# Mutating a nanobody against a Phycisphaerales thioesterase

The binder covers a patch of strands and neighbouring loops on a thioesterase from Phycisphaerales, a surface mixing hydrophobic, polar and charged side chains. Every structure here, and every gain, loss or tie, is a computed estimate, not a measurement.

Target sequence: MNVAHHSSYAVWMEIARTDMLRRDGTSYAKLEEQGTYFVVARMSIRYRKPAKYDDDLTVRCWIDTCSGAKLDHAYEIKRGNDLIATAETTLVCVNKNGNIQPIPGGAVN

Starting nanobody: QVQLQESGGGLVQAGGSLRLSCAVSGISISDAIMYWYRQAPGKQRELVAIIFMYGSTLYADSAKGRFTISRDNTKNTVYLQMDNLKPEDTAVYYCNADDLYGSYWGQGTQVTVSS

Computed backbone of the complex, before any changes:
């Protein structure tokens, strides 16, 4: 079977979020040094078509909404112009003690 | 038609308690993450408490130890017990639900804490 496992989408979404931070000049490691942490509260994926293990896929990721400490991302997973899947994640910003804190200004796009 | 209706707000003296309720129709709260937000005059809306589908909770520093979020799935209702209230807790409190299909908001209930 040459179809990608559904858990691979979660890894691809994390990579996309990480790449978005790096383009903005920061990283999760740098944010954590500054006391800013994120936990994943929810993840949903809608599979439109199967993907093969070696498919050349593009993951597009953007911030959908940001509400204090809650950060929603949306994703499109494509093979060329072919929409393979859509997804959403909700992250919550917490401090080192695990308590909710507002997302610091400039920490995300 | 998903509706969230907050109630239980009002005027209370500092040190007092209030219990907010959020009655939900149109979705099952057992399939949702439930949030309480608040917005004080002139300030941005802030997230105060979360209860996840399996019952774990998170709180803001300003609320931890004083506020308790809970749910009653049989009444499809979420609560925020607020103890030892302070004037800085004065705000409109909003209930928010996230399920598989969307994010839904109540209209809010005013809490005013007098010194």
């Amino acid at each position: 079977m040459n179809v990608a496992h559904h858990s691979s989408y979660a890894v691809w979404m994390e990579i996309a979020r990480t790449d978005m931070l790096r383009r903005d000049g920061t990283s999760y490691a740098k944010l954590e040094e500054q006391g800013t942490y994120f936990v994943v509260a929810r993840m949903s994926i809608r599979y439109r078509k199967p993907a093969k293990y070696d498919d050349d896929l593009t993951v597009r990721c953007w911030i959908d909404t940001c509400s204090g400490a809650k950060l929603d991302h949306a994703y499109e997973i494509k093979r060329g112009n072919d929409l393979i899947a859509t997804a959403e994640t909700t992250l919550v910003c917490v401090n080192k003690n695990g308590n909710i804190q507002p997302i610091p200004g400039g920490a995300v796009n | 038609q998903v509706q969230l209706q907050e109630s239980g707000g009002g005027l209370v003296q500092a040190g007092g308690s209030l219990r907010l309720s959020c009655a939900v129709s149109g979705i099952s709260i057992s399939d949702a993450i439930m949030y309480w937000y608040r917005q004080a005059p002139g300030k941005q809306r802030e997230l105060v408490a979360i209860i996840f589908m399996y019952g774990s909770t998170l709180y803001a520093d300003s609320a931890k130890g004083r506020f308790t979020i809970s749910r009653d799935n049989t009444k499809n209702t979420v609560y925020l017990q607020m103890d030892n209230l302070k004037p800085e807790d004065t705000a409109v409190y909003y209930c928010n639900a996230d399920d598989l299909y969307g994010s839904y908001w109540g209209q809010g209930t005013q809490v005013t804490v007098s010194s």

Numbering is sequential along each chain, not by an antibody scheme. Each trial mutates the running best, initially the starting nanobody. Residues are the binder's unless labelled as the target's.

## Trial 1: threonine in place of Ser28, valine in place of Ile29

Neither CDR1 residue holds a steady target contact. Are these mutations expected to increase affinity?

Prediction: No; little change is expected. The replacements also stay clear of the target, which probably explains the tie. Neither is kept.

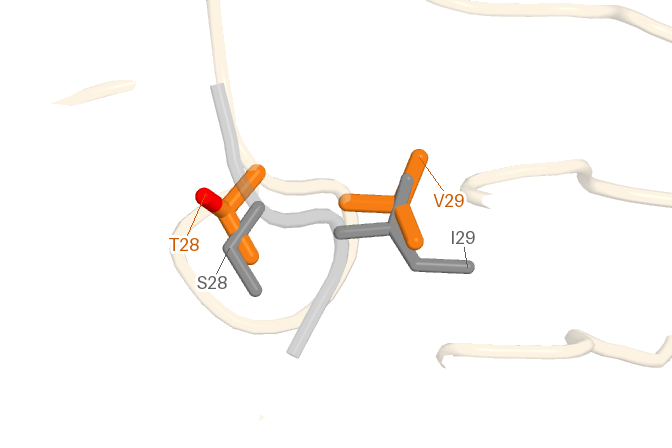
Thr28 and Val29, with no target residue near enough to draw; close-ups show old side chains gray, new ones orange and target residues blue. The close-ups each come from a single predicted structure, whose polar contacts are dashed; the text follows the consensus of the predictions, so the two can differ.

## Trial 2: threonine in place of Ile33, glutamate in place of Leu100

Ile33 in CDR1 rests against target Ala41 and Arg42, while Leu100 in CDR3 grazes target Ser44 and Arg46. Would ordering this variant give me a better binder?

Prediction: No, a roughly equivalent one, so it is set aside. Thr33 only brushes its partners, and Glu100 lies near target Arg42 and Arg46 without forming a salt bridge.

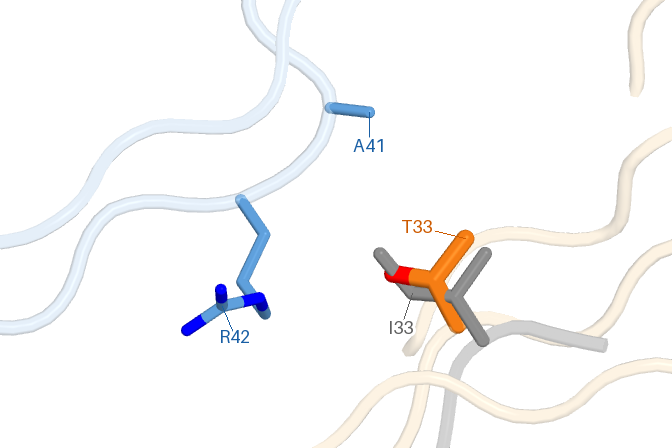
Threonine in place of Ile33, beside target Ala41 and Arg42.

## Trial 3: phenylalanine in place of both Ile33 and Tyr35

In CDR1, Ile33 meets target Ala41 and Arg42, and Tyr35 leans on target Lys70. Does this variant enhance binding?

Prediction: No, it greatly reduces binding, and the model cannot place it reliably. A ring may crowd position 33, or the lost hydroxyl may matter.

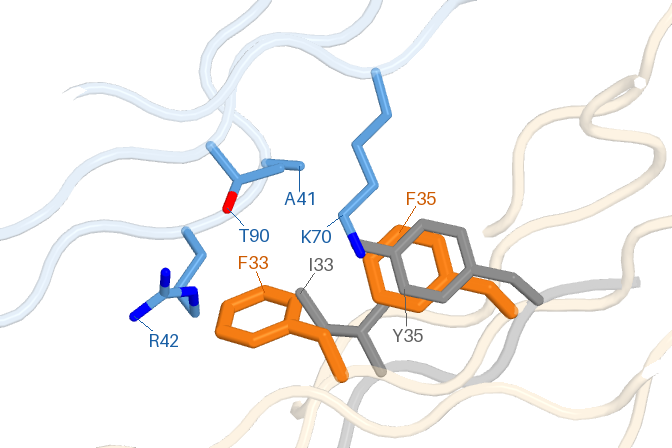
Phe33 and Phe35 near target Ala41, Arg42 and Lys70.

## Trial 4: glutamate in place of Met53, phenylalanine in place of Tyr59

In CDR2, Met53 has no steady partner, and Tyr59 hydrogen-bonds to target Ile100, backbone to backbone. Is an increase in affinity expected?

Prediction: Yes, and this becomes the running best. Glu53 forms a salt bridge with target Arg42, Phe59 keeps the backbone bond, and Asp98 gains a backbone hydrogen bond to that arginine. The new charge pair is a plausible cause, though neither mutation is tested alone.

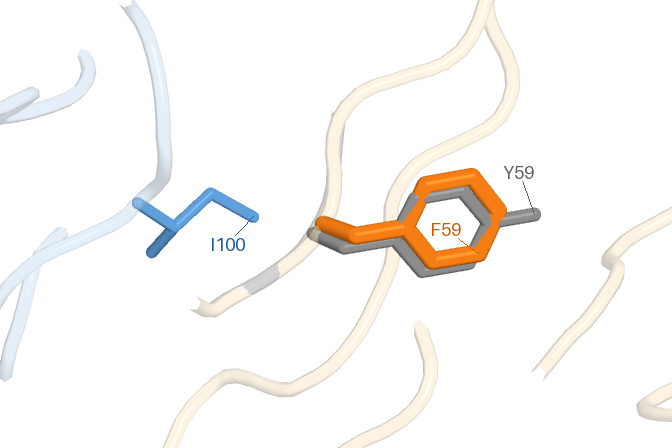
Phenylalanine in place of Tyr59, beside target Ile100.

## Trial 5: serine in place of Asp31, arginine in place of Glu53, phenylalanine in place of Ser103

Asp31 grazes target Arg42, Glu53 pairs with it, and Ser103 in CDR3 brushes target Lys70. Would this give me a better binder?

Prediction: No, a much worse one, with no dependable binding geometry. Removing two acids and adding a positive charge near target Arg42 may cause repulsion.

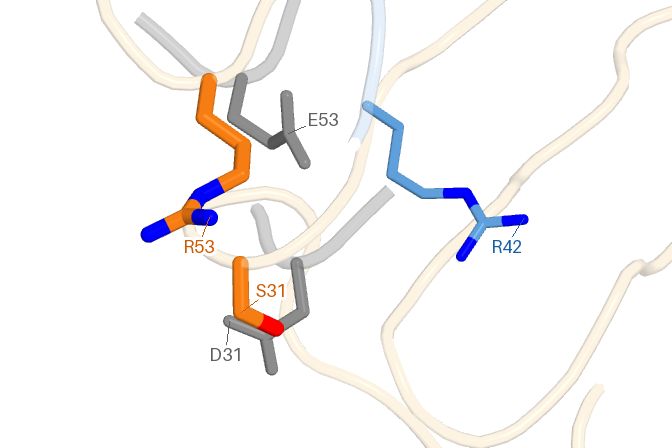
Arg53 and Ser31 with target Arg42.

## Trial 6: glycine in place of Phe52, methionine in place of Leu58, phenylalanine in place of Leu100

In CDR2, Phe52 covers target Ala41 and Leu58 touches target Ile100. Leu100 skims target Arg42 and Ser44. Do these mutations enhance binding?

Prediction: No, they reduce it sharply and leave the docking uncertain. Glycine removes the side chain covering target Ala41, which could leave a gap.

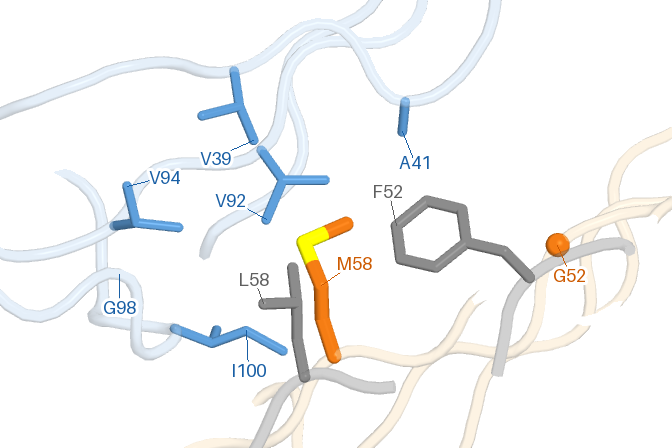
Met58 and Gly52 near target Ala41 and Ile100.

## Trial 7: aspartate in place of Ala32, tryptophan in place of Asp98

Ala32 just reaches target Arg42. Asp98 in CDR3 makes a backbone hydrogen bond to that arginine and a salt bridge with target Lys70. Is affinity expected to rise?

Prediction: No; a large decrease is expected, and no trustworthy complex emerges. Tryptophan is bulky and cannot replace the charge pair, a likely contributor.

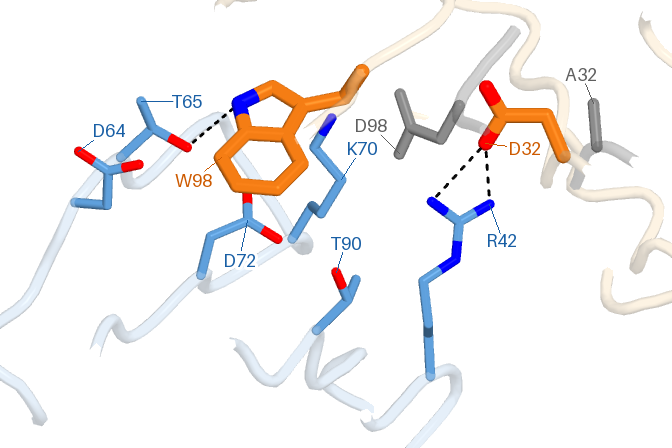
Trp98 and Asp32 near target Arg42 and Lys70.

## Trial 8: arginine in place of Ile50, asparagine in place of Phe52, tyrosine in place of Phe59, proline in place of Ser103

Ile50 in CDR2 nestles against target Val92 and Ile100, and Phe52 against target Ala41. Phe59 bonds to the backbone of target Ile100, and Ser103 grazes target Lys70. Would ordering this give me a better binder?

Prediction: No, a far worse one, whose placement is unresolved. Burying arginine's charge against hydrophobic residues is probably costly, although four mutations blur the cause.

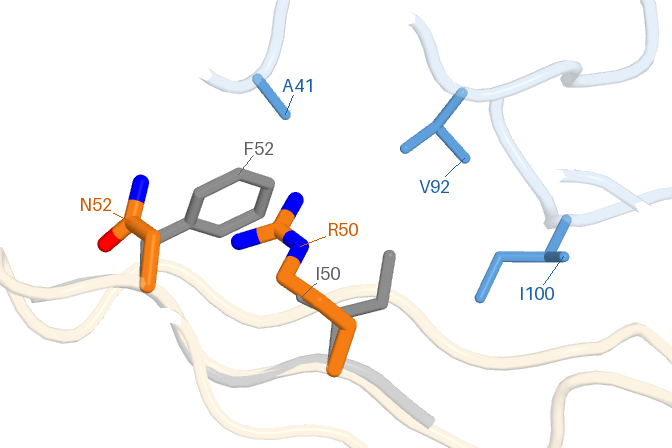
Arg50 and Asn52, overlaid on the earlier design's pose, near target Ala41, Val92 and Ile100.

## Trial 9: leucine in place of Ile33, asparagine in place of Asp98, arginine in place of Ser103

Ile33 touches target Ala41 and Arg42. Asp98 engages target Arg42 and Lys70, and Ser103 brushes that lysine. Does this variant enhance binding?

Prediction: No, it reduces binding. Leu33 keeps both contacts and Arg103 gains salt bridges with target Asp64 and Asp72, but Asn98 makes only a hydrogen bond to target Lys70. The lost interactions at 98 may outweigh the new ones.

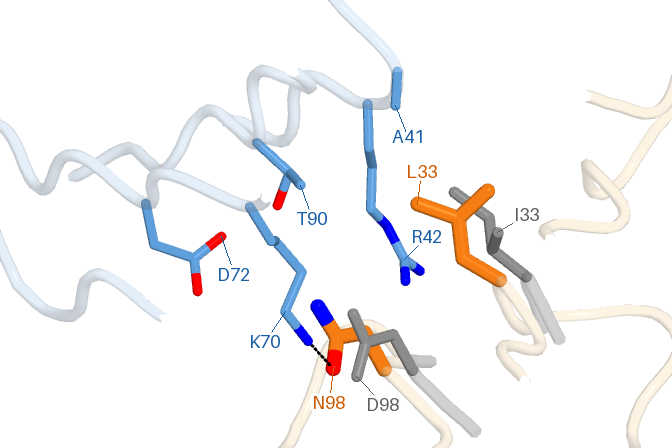
Asn98 and Leu33 near target Ala41, Arg42 and Lys70.

## Trial 10: glutamate in place of Phe52, tyrosine in place of Phe59, aspartate in place of Asn96, serine in place of Asp98

Phe52 covers target Ala41, and Phe59 holds the backbone of target Ile100. In CDR3, Asn96 and Asp98 both engage target Lys70. Are these mutations expected to increase affinity?

Prediction: No; a decrease is expected. Glu52 and Tyr59 preserve their contacts, and Ser98 retains the backbone bond to target Arg42. Neither Asp96 nor Ser98 holds the lysine, suggesting that a nearby acid cannot simply stand in for Asp98.

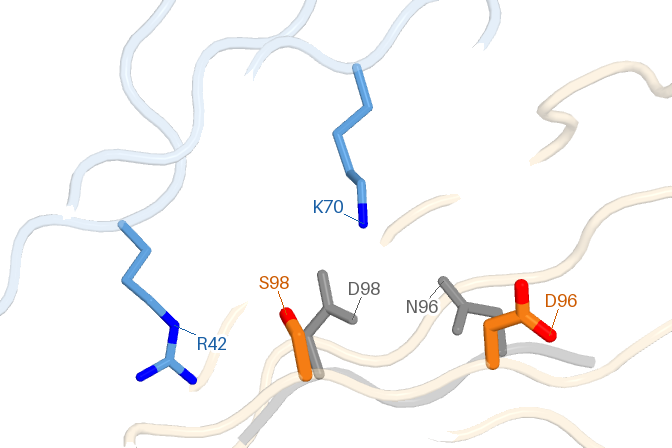
Ser98 and Asp96 near target Arg42 and Lys70.

## Trial 11: asparagine in place of Tyr35, valine in place of Ile50, glycine in place of Leu58

Tyr35 lies against target Lys70, Ile50 and Leu58 share target Ile100, and Ile50 also reaches target Val92. Would this be a better binder to order?

Prediction: No, a much worse one, without a convincing bound arrangement. All three side chains shrink, probably hollowing out the interface.

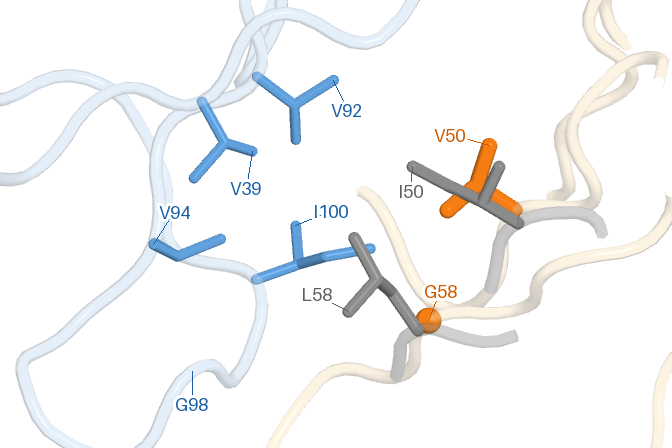
Gly58 and Val50 near target Val92 and Ile100.

## Trial 12: tyrosine in place of Ile50, glutamate in place of Asp99

Ile50 contacts target Val92 and Ile100, while Asp99 in CDR3 has a backbone hydrogen bond to target Arg42. Does this pair enhance binding?

Prediction: No, it strongly reduces binding, and the orientation is uncertain. Larger, smaller and charged replacements at 50 all accompany steep predicted losses, suggesting a snug fit for isoleucine, though none is tested alone.

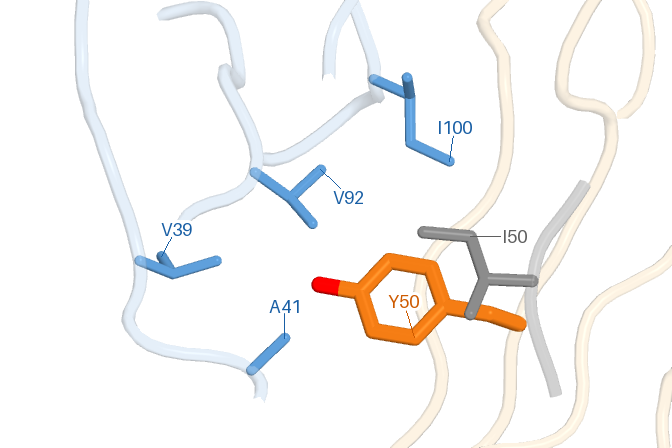
Tyrosine in place of Ile50, near target Val92 and Ile100.

## Trial 13: phenylalanine in place of Glu53, glutamine in place of Asn96

Glu53 pairs with target Arg42, and Asn96 hydrogen-bonds to target Lys70. Is higher affinity expected?

Prediction: No; a decrease is expected. Gln96 keeps its bond, but Phe53 finds no steady partner and Asp98 loses its backbone bond to target Arg42. A looser hold on that arginine is the likely cost.

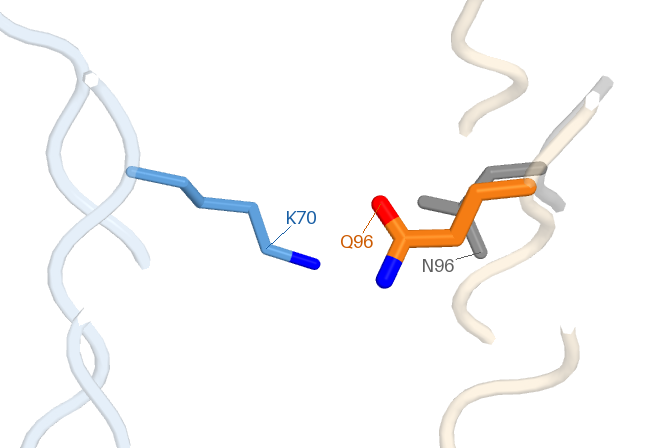
Glutamine in place of Asn96, beside target Lys70.

## Trial 14: valine in place of Phe59, tyrosine in place of both Asp99 and Leu100

Phe59 and Asp99 make backbone hydrogen bonds to target Ile100 and Arg42, respectively. Leu100 skims target Arg42 and Ser44. Would ordering this give me a better binder?

Prediction: No, a far worse one, which the model cannot dock with confidence. Two adjacent rings may crowd CDR3, or position 59 may need its ring.

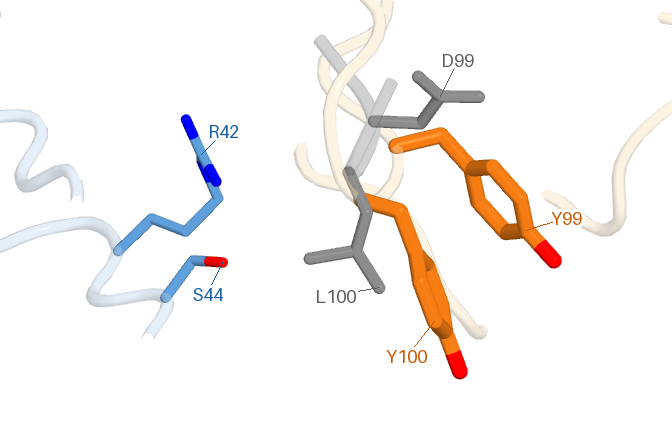
Tyr100 and Tyr99 near target Arg42 and Ser44.

## Trial 15: leucine in place of Phe52, arginine in place of Ser56, asparagine in place of Asp99

Phe52 covers target Ala41, Ser56 in CDR2 has no steady partner, and Asp99 has its backbone bond to target Arg42. Does this variant enhance binding?

Prediction: Yes, and it becomes the running best. Leu52 still covers the alanine, Arg56 grazes target Val39, and Asn99 only brushes target Arg42. Framework Lys64 regains contact with target Asn99, while Leu47 loses target Ala69 and Asn96 loses its bond to target Lys70. These contacts do not clearly explain the gain.

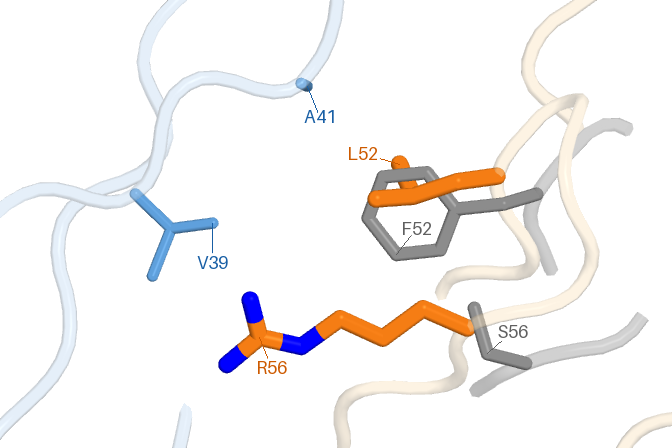
Leu52 and Arg56 near target Val39 and Ala41.

## Trial 16: threonine in place of Ile33, tyrosine in place of Phe59

Ile33 rests on target Ala41 and Arg42, and Phe59 bonds to the backbone of target Ile100. Are these mutations expected to increase affinity?

Prediction: No; a decrease is expected. Tyr59 keeps its bond, but Thr33 loosens against both partners and Asp98 loses its backbone bond to target Arg42. Since threonine is tolerated in trial 2, its effect may depend on the other mutations.

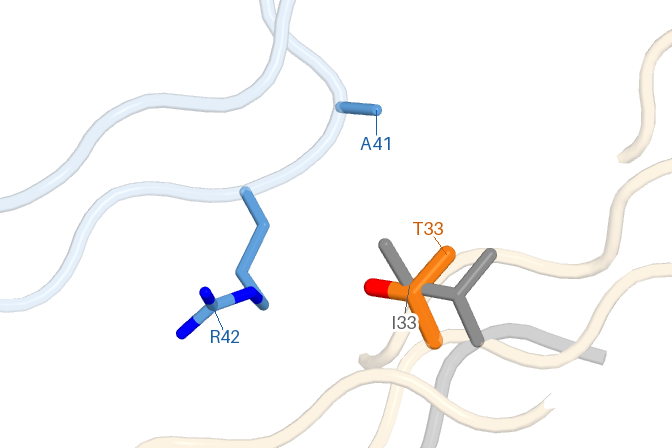
Threonine in place of Ile33, beside target Ala41 and Arg42.

## Trial 17: leucine in place of Ile33, serine in place of Tyr54, lysine in place of Arg56, arginine in place of Asn99

Ile33 meets target Ala41 and Arg42. The others touch lightly: Tyr54 in CDR2 on target Val40 and Ala41, Arg56 on target Val39, and Asn99 on target Arg42. Would this give me a better binder?

Prediction: No, an about equivalent one, which is not kept. Leu33 adds target Thr90, Ser54 and Lys56 lose touch, and Arg99 still only grazes its partner. Leu100 settles on target Ser44, and the salt bridge to target Arg42 passes from Glu53 to Asp98. Gains and losses appear to cancel.

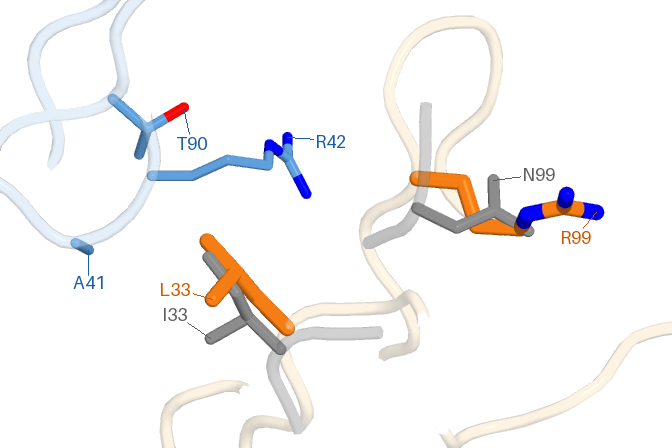
Leu33 and Arg99 near target Ala41, Arg42 and Thr90.

## Trial 18: valine in place of Ile33, aspartate in place of both Tyr54 and Asn99, glutamate in place of Leu100

Ile33 contacts target Ala41 and Arg42, and Tyr54 skims target Val40 and Ala41. Asn99 and Leu100 brush target Arg42, with Leu100 also near target Ser44. Does this variant enhance binding?

Prediction: Yes, and it becomes the running best. Val33 keeps only target Arg42, and Asp54 has no steady partner. Asp99 and Glu100 make backbone hydrogen bonds to target Arg42 and Arg46, respectively. Asn96 recovers target Lys70, while Asp98 loses its backbone bond. Extra negative charge may suit this basic patch, though no single mutation can be credited.

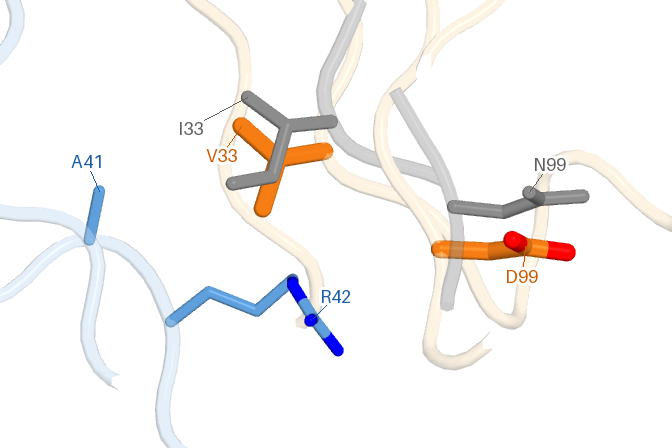
Val33 and Asp99 near target Ala41 and Arg42.

## What this target wants from a binder

The overall best comes from trial 18 and carries Val33, Leu52, Glu53, Asp54, Arg56, Phe59 and Glu100, with Asp99 restored. It is predicted to bind far better than the start, although its modelled interface is only moderately certain.

Final sequence: QVQLQESGGGLVQAGGSLRLSCAVSGISISDAVMYWYRQAPGKQRELVAIILEDGRTLFADSAKGRFTISRDNTKNTVYLQMDNLKPEDTAVYYCNADDEYGSYWGQGTQVTVSS

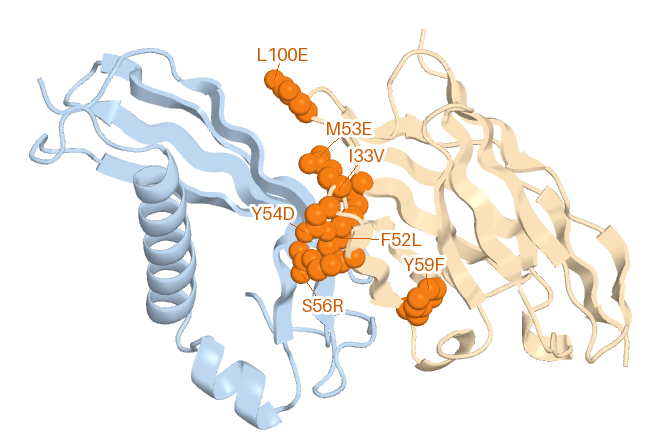
The final complex, with the target pale blue, the binder pale orange and side chains that differ from the start as orange spheres.

The predictions favor a close hydrophobic fit, with Leu47, Ile50 and Leu58 around target Ile100, Ile50 also on target Val92, and leucine or phenylalanine at 52 over target Ala41. Alongside, Phe59 bonds to the backbone of target Ile100, and framework Asp61 hydrogen-bonds to target Asn95 and Asn99.

They also favor Tyr35, Asn96 and negatively charged Asp98 around target Lys70, a modest aliphatic side chain at 33 against target Arg42, and acids at 99 and 100 near target Arg42 and Arg46. Glu53 accompanies an early gain, but its salt bridge is not among the final contacts.

With the caution that mutations always come in groups, the predictions argue against replacing Ile50 or Asp98, glycine at 52 or 58, arginine at 53, and aromatic rings at 33 or 98 through 100.